Q: What is the target?

A: It is RelE, an mRNA-degrading endonuclease that serves as the toxin of the bacterial RelBE toxin-antitoxin system.

Q: Here is the target sequence: MVVQYNKKFLKDLSSLPKKDRDKIENFVFDEINQYNSSSEINKLEKLSGYQHYYKIRFGNFRIGIKLENESLTFERVLHRKEIYKLFP

And here is the starting design, a 92-residue minibinder: DNEIVFTQERPMEDLFEKFNAKYNAKIIAKYKKKYEKIKAKMEKKLAKAKSKKERRKILQKASNKLARLAVSALVELRPVAEKHGDLEIFNN

Modelled complex:
Amino acid sequence: MVVQYNKKFLKDLSSLPKKDRDKIENFVFDEINQYNSSSEINKLEKLSGYQHYYKIRFGNFRIGIKLENESLTFERVLHRKEIYKLFP
Amino acid sequence: DNEIVFTQERPMEDLFEKFNAKYNAKIIAKYKKKYEKIKAKMEKKLAKAKSKKERRKILQKASNKLARLAVSALVELRPVAEKHGDLEIFNN
Repeated sequence: MVVQYNKKFLKDLSSLPKKDRDKIENFVFDEINQYNSSSEINKLEKLSGYQHYYKIRFGNFRIGIKLENESLTFERVLHRKEIYKLFP
Repeated sequence: DNEIVFTQERPMEDLFEKFNAKYNAKIIAKYKKKYEKIKAKMEKKLAKAKSKKERRKILQKASNKLARLAVSALVELRPVAEKHGDLEIFNN
């Protein structure tokens, strides 16, 4: 599985409170490497009405993800109140 | 194979190009040094790689490290950019 990071995701991540940023960094940079395919990631939730777009819940934050074939791209990380307005 | 590294947004190169070195020279120099170390290690491993699968793993690890480094750089640069009103690089 190929993992990619959108520039917007990195900017979003840099703006999070440190506690939330640390937890999310551990997942997207460390834990994600344990998976061989996206089907192994139980936390993925499909975005209703969109093909290829998913989210993962982390407290009050949501990670927006795009899946294309063998590629998983971290697109955004936004507050739960904002993600459905701005992502995809 | 280099497409994964070179087409994957290139967040550190963007930082080096877009951030005003006048106000951030020490911070930029620190992250440039870290960037060059990651890149040198990746290139050394690629020179020894014997398969497409091995090269892909090397590129993926370097890309991961560079993305993580970019987040650290953005966190450190944000207060300096705010002080000088130079927040455009942080807009989404």

Where do they meet?

A: The site spans the target's N-terminal strand, including Val3 and Tyr5, the helical stretch from Lys7 to Ser15, and further helical residues such as Arg21, Phe29 and Asp30. The binder covers it with helix 1, helix 3 and its C-terminal loop. All structures and outcomes here are computed, and none has been checked by experiment.

Q: What does P11F+I58V do to the starting design?

A: It is predicted to be beneficial, and this becomes the best design so far. In binder helix 1, Pro11 touches target Leu10, whereas the larger Phe11 also reaches Lys7 and Lys11. Binder position 58 makes no steady contact either way, and binder Asp14 loses its salt bridge to target Lys7. The gain may come from added packing or from relieving a helix of proline, though the two changes are not separated.

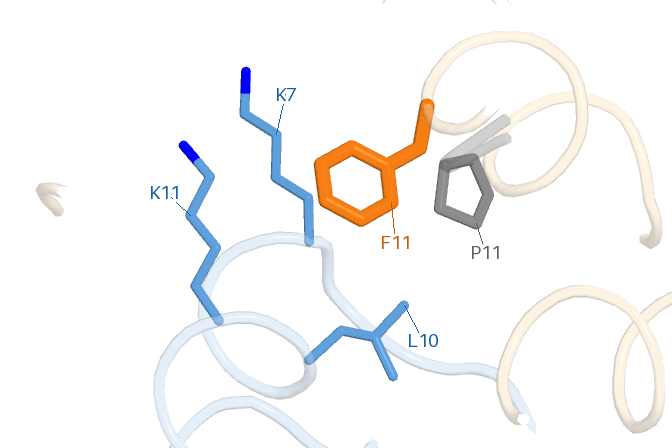
P11F beside target Lys7, Leu10 and Lys11, with the old side chain in gray, the new one in orange and target residues in blue. Here and below, any dashes link polar atoms that lie close in one sampled model; the discussion ignores those that don't recur across predictions.

Q: Building on that, what about N64Y+L74P?

A: Predicted affinity is lower. Binder Asn64 hydrogen-bonds to target Tyr5 and the Phe29 backbone; tyrosine trades those bonds for one to Asn33 and packing around Val3, Tyr5 and Ile32. Binder Leu74 rests against target Lys11 and Ser14, while proline only grazes Ser14 and may distort helix 3. Either change could be responsible.

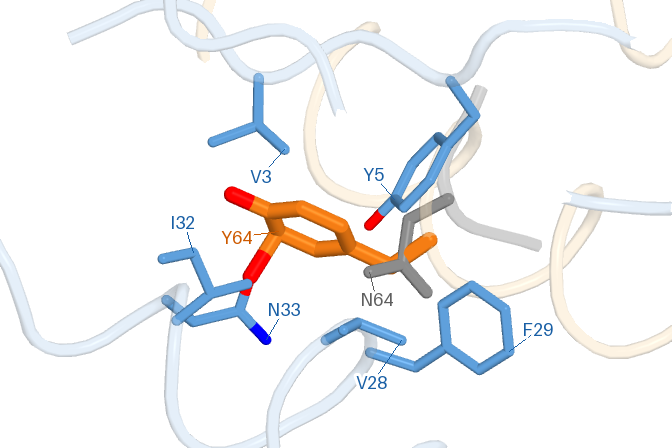
N64Y among target Val3, Tyr5, Phe29, Ile32 and Asn33.

Q: How does A67V+R68P fare?

A: It is predicted to be strongly deleterious. Binder Val67 meets the same target residues as alanine, Tyr5, Leu10 and Phe29, but needs more room. Proline at binder position 68 removes the salt bridge to target Asp30 and probably strains the helix. Binder Phe11 also loses contact with target Leu10 and Lys11, suggesting a wider disturbance.

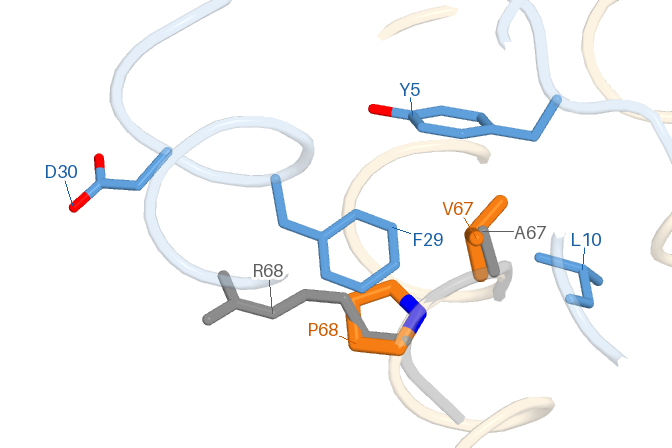
A67V and R68P with target Tyr5, Leu10, Phe29 and Asp30.

Q: And S63A+R78Y?

A: This pair is predicted to be neutral and is not kept. Binder Ser63 only brushes target Tyr5, and binder Arg78 leans on target Ser15. Neither replacement makes a steady contact, so the original contacts seem to contribute little.

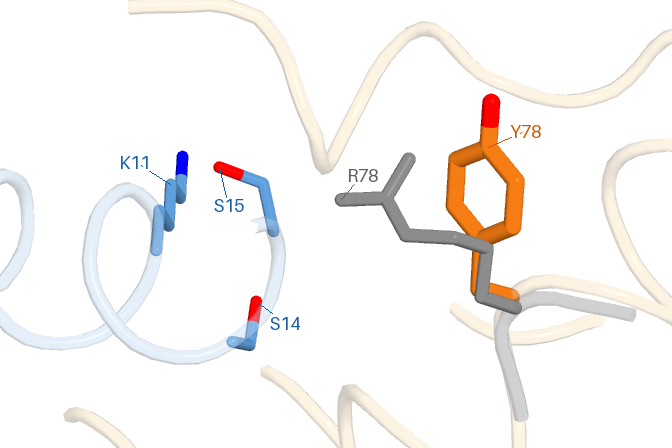
R78Y near target Lys11, Ser14 and Ser15.

Q: What happens with A67V+A70L?

A: Predicted affinity is lower than for the best design so far. Binder Leu70 makes fuller contact with target Leu10 than alanine does, and binder Val67 keeps its neighbours. However, binder Gln8 and Gln60 lose their hydrogen bonds to the target backbone at Tyr5 and Val3. The added bulk may prop the binder away from that strand.

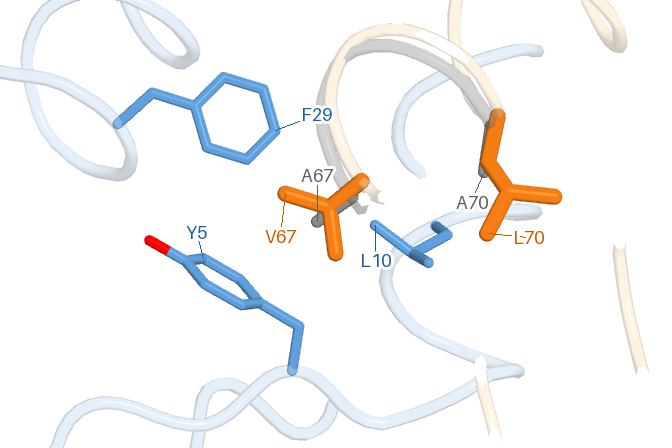
A67V and A70L facing target Tyr5, Leu10 and Phe29.

Q: What is the prediction for Q60M+R78K?

A: Predicted affinity is about the same, so neither change is carried forward. Methionine at binder position 60 gives up the hydrogen bond to the target's Val3 backbone but lies against Val2 and Val3. Binder Lys78 hydrogen-bonds to target Ser15, and binder Arg68 gains a bond to the target's Phe29 backbone. Gains and losses plausibly cancel.

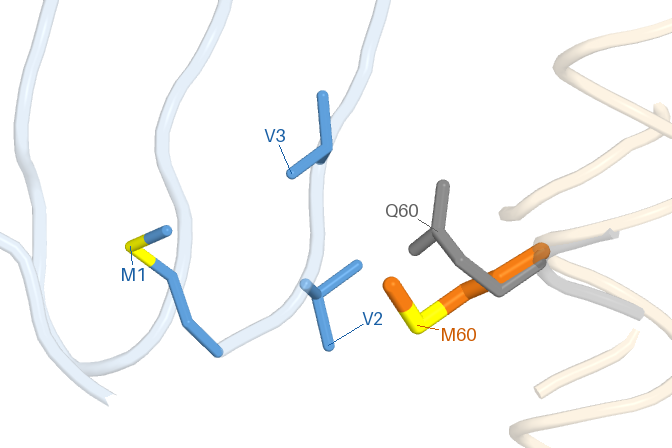
Q60M alongside target Met1, Val2 and Val3.

Q: How about Q8N+R78E?

A: These changes are predicted to be deleterious. Asparagine, a carbon shorter than binder Gln8, loses the hydrogen bond to the target's Tyr5 backbone. Binder Glu78 leaves target Ser15 and forms no salt bridge with nearby Lys11. That target lysine also loses contacts with binder Phe11 and Ile89, so the cost may be spread over several places.

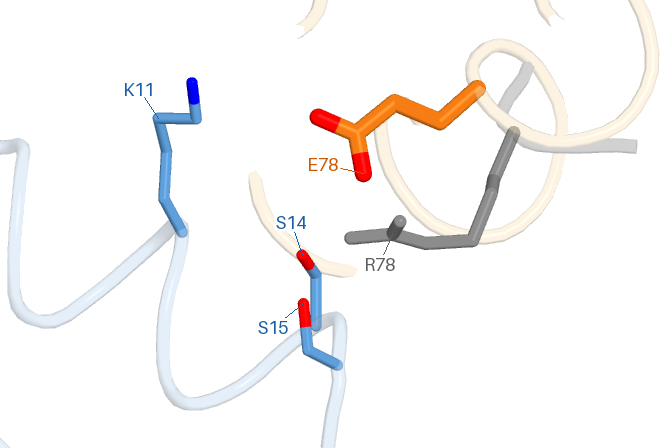
R78E with target Lys11, Ser14 and Ser15.

Q: What does L74F+I89Q give?

A: It gives lower predicted affinity. Binder Phe74 touches target Lys11 and Ser14 just as leucine does, but the binder's loop rearranges. Position 89 loses its backbone hydrogen bond to target Lys11, and binder Asn92 gains one while letting go of target Lys8. The loop shift may explain the result, and either change could cause it.

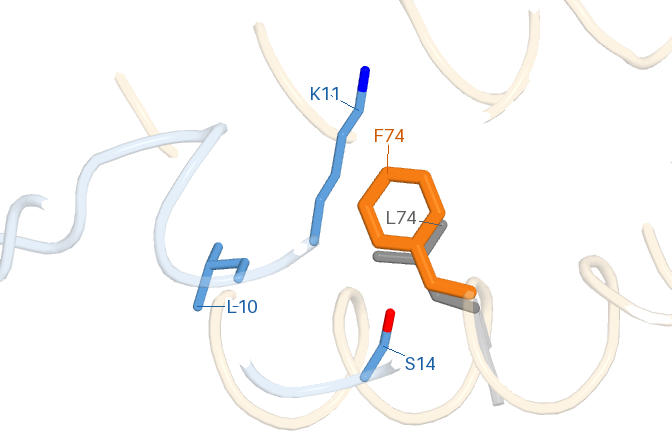
L74F next to target Leu10, Lys11 and Ser14.

Q: And F11R+V71G?

A: Predicted affinity is far lower. Binder Val71 nestles against target Leu10, Leu13 and Ser14; glycine leaves that patch largely uncovered and is a poor helix former. Binder Arg11 keeps touching target Leu10 and bonds to the Tyr5 backbone, but binder Gln8 loses its own bond there. Lost hydrophobic packing is a likely cause, although arginine near the target's lysines may contribute.

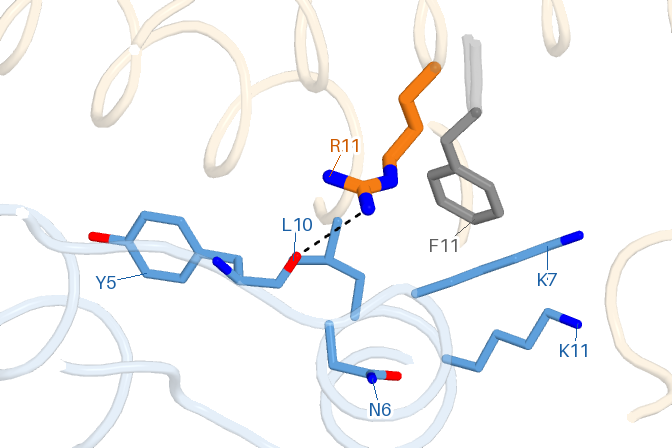
F11R amid target Tyr5, Lys7, Leu10 and Lys11.

Q: What comes of D14E+D86N?

A: Predicted affinity is higher, making this the best design so far, with both changes added to P11F+I58V. Binder Asp14 has no steady contact at this stage, whereas the longer Glu14 forms a salt bridge with target Lys7. Binder position 86 has no steady partner before or after. The restored bridge is the likelier explanation, though D14E is not tested alone.

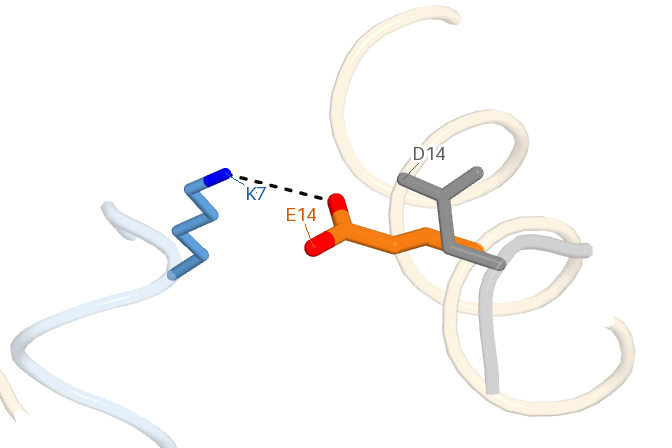
D14E and target Lys7.

Q: From there, what does R68V+N92K do?

A: It is predicted to be deleterious. Binder Val68 still touches target Phe29 but cannot replace arginine's salt bridge to Asp30. At the binder's tip, Asn92 hydrogen-bonds to target Asp12 and the Lys8 backbone, while lysine merely skims Lys8 and Lys11, perhaps repelled by their charge. Both changes remove polar contacts, and their shares are unclear.

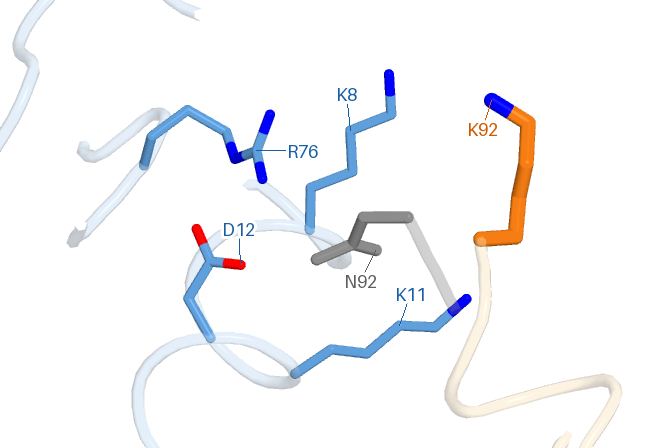
N92K near target Lys8, Lys11, Asp12 and Arg76.

Q: How does Q8M+F11N compare?

A: The predicted effect is neutral, and the best design so far stands. Binder Met8 exchanges a hydrogen bond to the target backbone for packing against Tyr5 and Leu10. Binder Asn11 makes only glancing contact with target Lys7 and Leu10. Methionine may make up for the missing ring, or the ring may matter less than its contacts suggest.

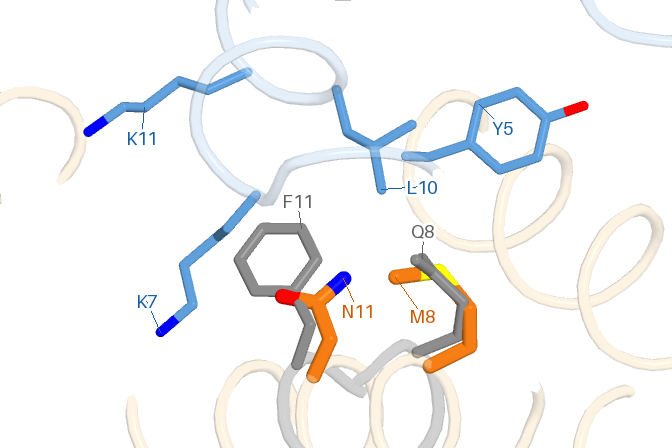
F11N and Q8M with target Tyr5, Lys7, Leu10 and Lys11.

Q: What about N64D+V71D?

A: That design has far lower predicted affinity. It cannot be placed reliably on the target, so any explanation rests on the old contacts. Unlike binder Asn64, aspartate cannot donate a side-chain hydrogen bond to the target's Phe29 backbone. At binder position 71, it would press a charge against target Leu10 and Leu13, which is probably costly.

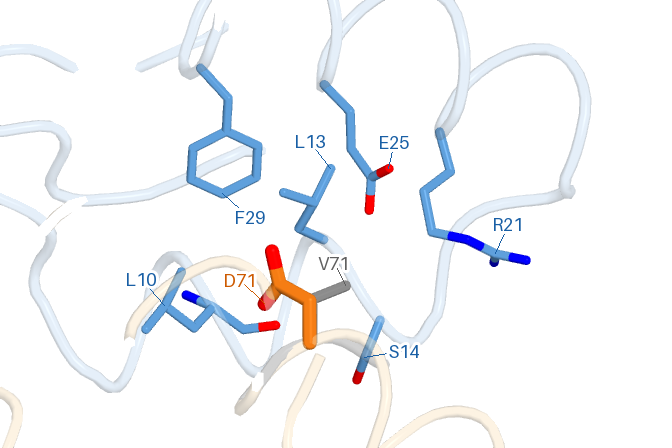
V71D, with the variant laid onto the earlier design's pose, near target Leu10, Leu13, Ser14 and Phe29.

Q: And F11N+R56Q?

A: It is predicted to be neutral and is not adopted. Binder position 56 hardly reaches target Val2 with either residue. Binder Asn11 keeps contact with target Lys7 but gives up Leu10 and Lys11, this time with no methionine to compensate. The ring thus appears dispensable, and the earlier gain from P11F+I58V may owe more to removing proline.

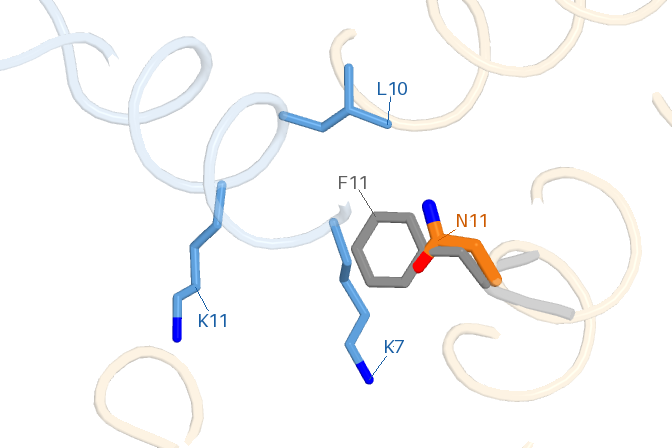
F11N beside target Lys7, Leu10 and Lys11.

Q: What is the outcome of N64I+V75Y?

A: The pair is predicted to be deleterious. Binder Ile64 still sits against target Tyr5 and Phe29, but without asparagine's hydrogen bonds. Binder Tyr75 retains valine's contact with target Arg21 and loses Ser14. Every replacement of binder Asn64 accompanies a decline, which suggests its bonds matter, though each comes with a second change.

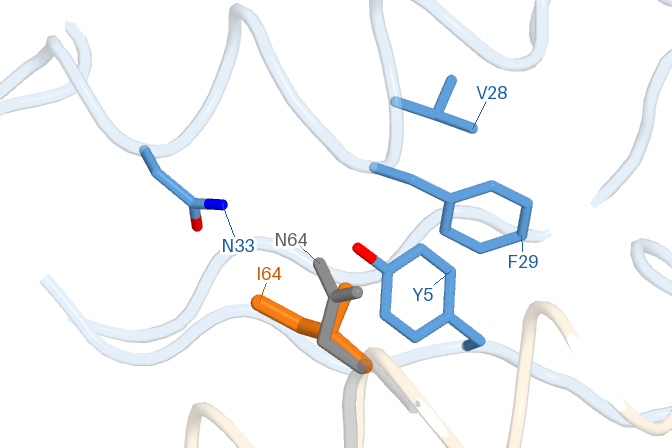
N64I among target Tyr5, Val28, Phe29 and Asn33.

Q: How does R56I+V75L turn out?

A: Predicted affinity is essentially unchanged, so the best design so far stays. Binder Ile56 loses only a faint contact with target Val2. Binder Leu75 covers target Ser14 and Arg21 as valine does, so this spot seems to accept a slightly larger aliphatic side chain.

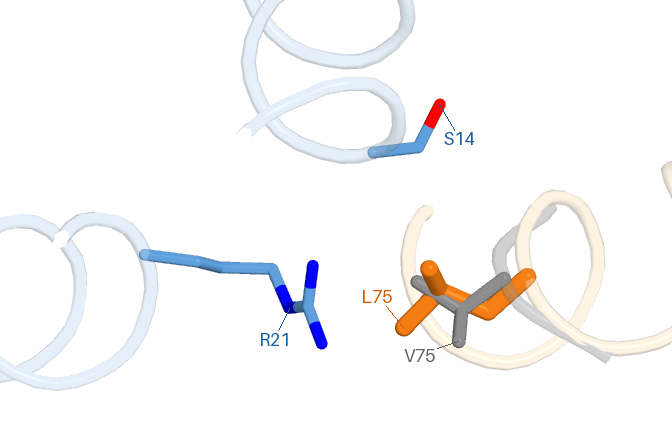
V75L against target Ser14 and Arg21.

Q: What does I4L+V71T do?

A: It is predicted to be neutral, and neither change is kept. Binder Leu4 meets target Val2 more loosely than isoleucine does. Binder Thr71 loses target Leu10 but holds on to Leu13 and Ser14. Threonine is uncharged and shaped like valine, which may be why it is tolerated where designs with glycine or aspartate fare badly.

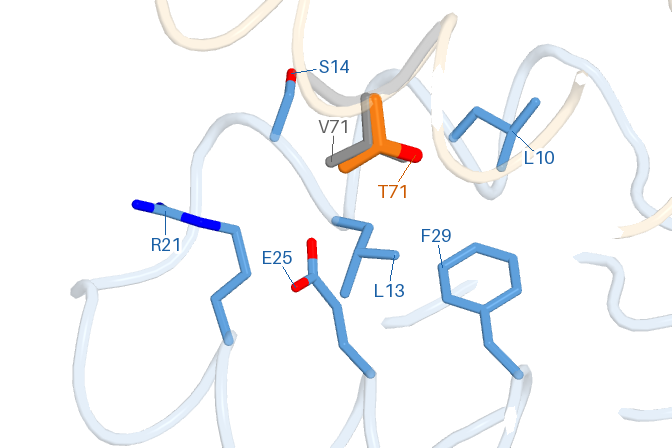
V71T near target Leu10, Leu13, Ser14 and Phe29.

Q: And A67Q+V75I?

A: These changes are predicted to be strongly deleterious. Binder Ile75 preserves the contacts with target Ser14 and Arg21. Binder Gln67 puts a long polar side chain in alanine's place among target Tyr5, Leu10 and Phe29, and binder Gln8 and Gln60 lose their hydrogen bonds to the target strand. As with A67V+A70L, crowding probably shifts the binder.

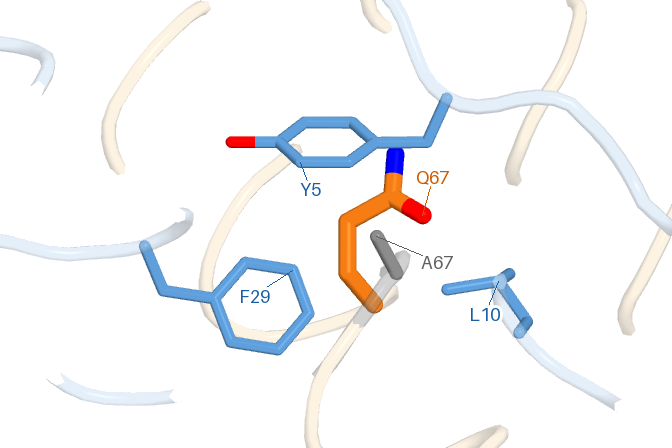
A67Q facing target Tyr5, Leu10 and Phe29.

Q: Which design is best overall?

A: It is the one carrying P11F+I58V+D14E+D86N, with higher predicted affinity than the start and a confidently modelled interface. Its sequence is: DNEIVFTQERFMEELFEKFNAKYNAKIIAKYKKKYEKIKAKMEKKLAKAKSKKERRKVLQKASNKLARLAVSALVELRPVAEKHGNLEIFNN

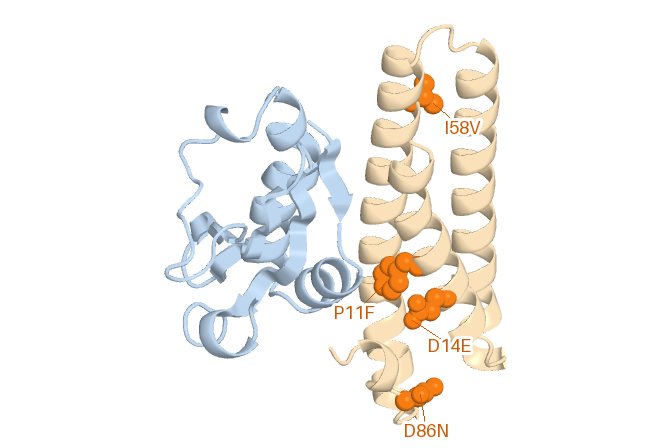
The whole final complex, with the target in pale blue, the binder in pale orange and side chains that differ from the start as orange spheres.

Q: What does this target want from a binder?

A: Because the changes come in pairs, preferences at single positions are inferences. The predictions favor an unbroken helix 3 fitted closely over target Tyr5, Leu10, Leu13 and Phe29. On the binder, that means a small alanine at 67, a compact branched residue such as valine or threonine at 71, and asparagine at 64 to hydrogen-bond with target Tyr5 and the Phe29 backbone.

Around that core they favor complementary charges, with binder Glu14 opposite target Lys7 and binder Arg68 opposite target Asp30. They also favor keeping the binder's loop, including Ile89 and Asn92, bonded to target Lys8, Lys11 and Asp12. Binder Gln8 and Gln60 hold the target strand, though methionine appears able to stand in for either. There is more freedom at binder positions 56 and 63, at 11, which accepts phenylalanine or asparagine, and at 75, which accepts valine or leucine.

In the binder, the predictions argue against proline within helix 3, extra bulk at 67, glycine or a negative charge at 71, and giving up the hydrogen bonds of Asn64.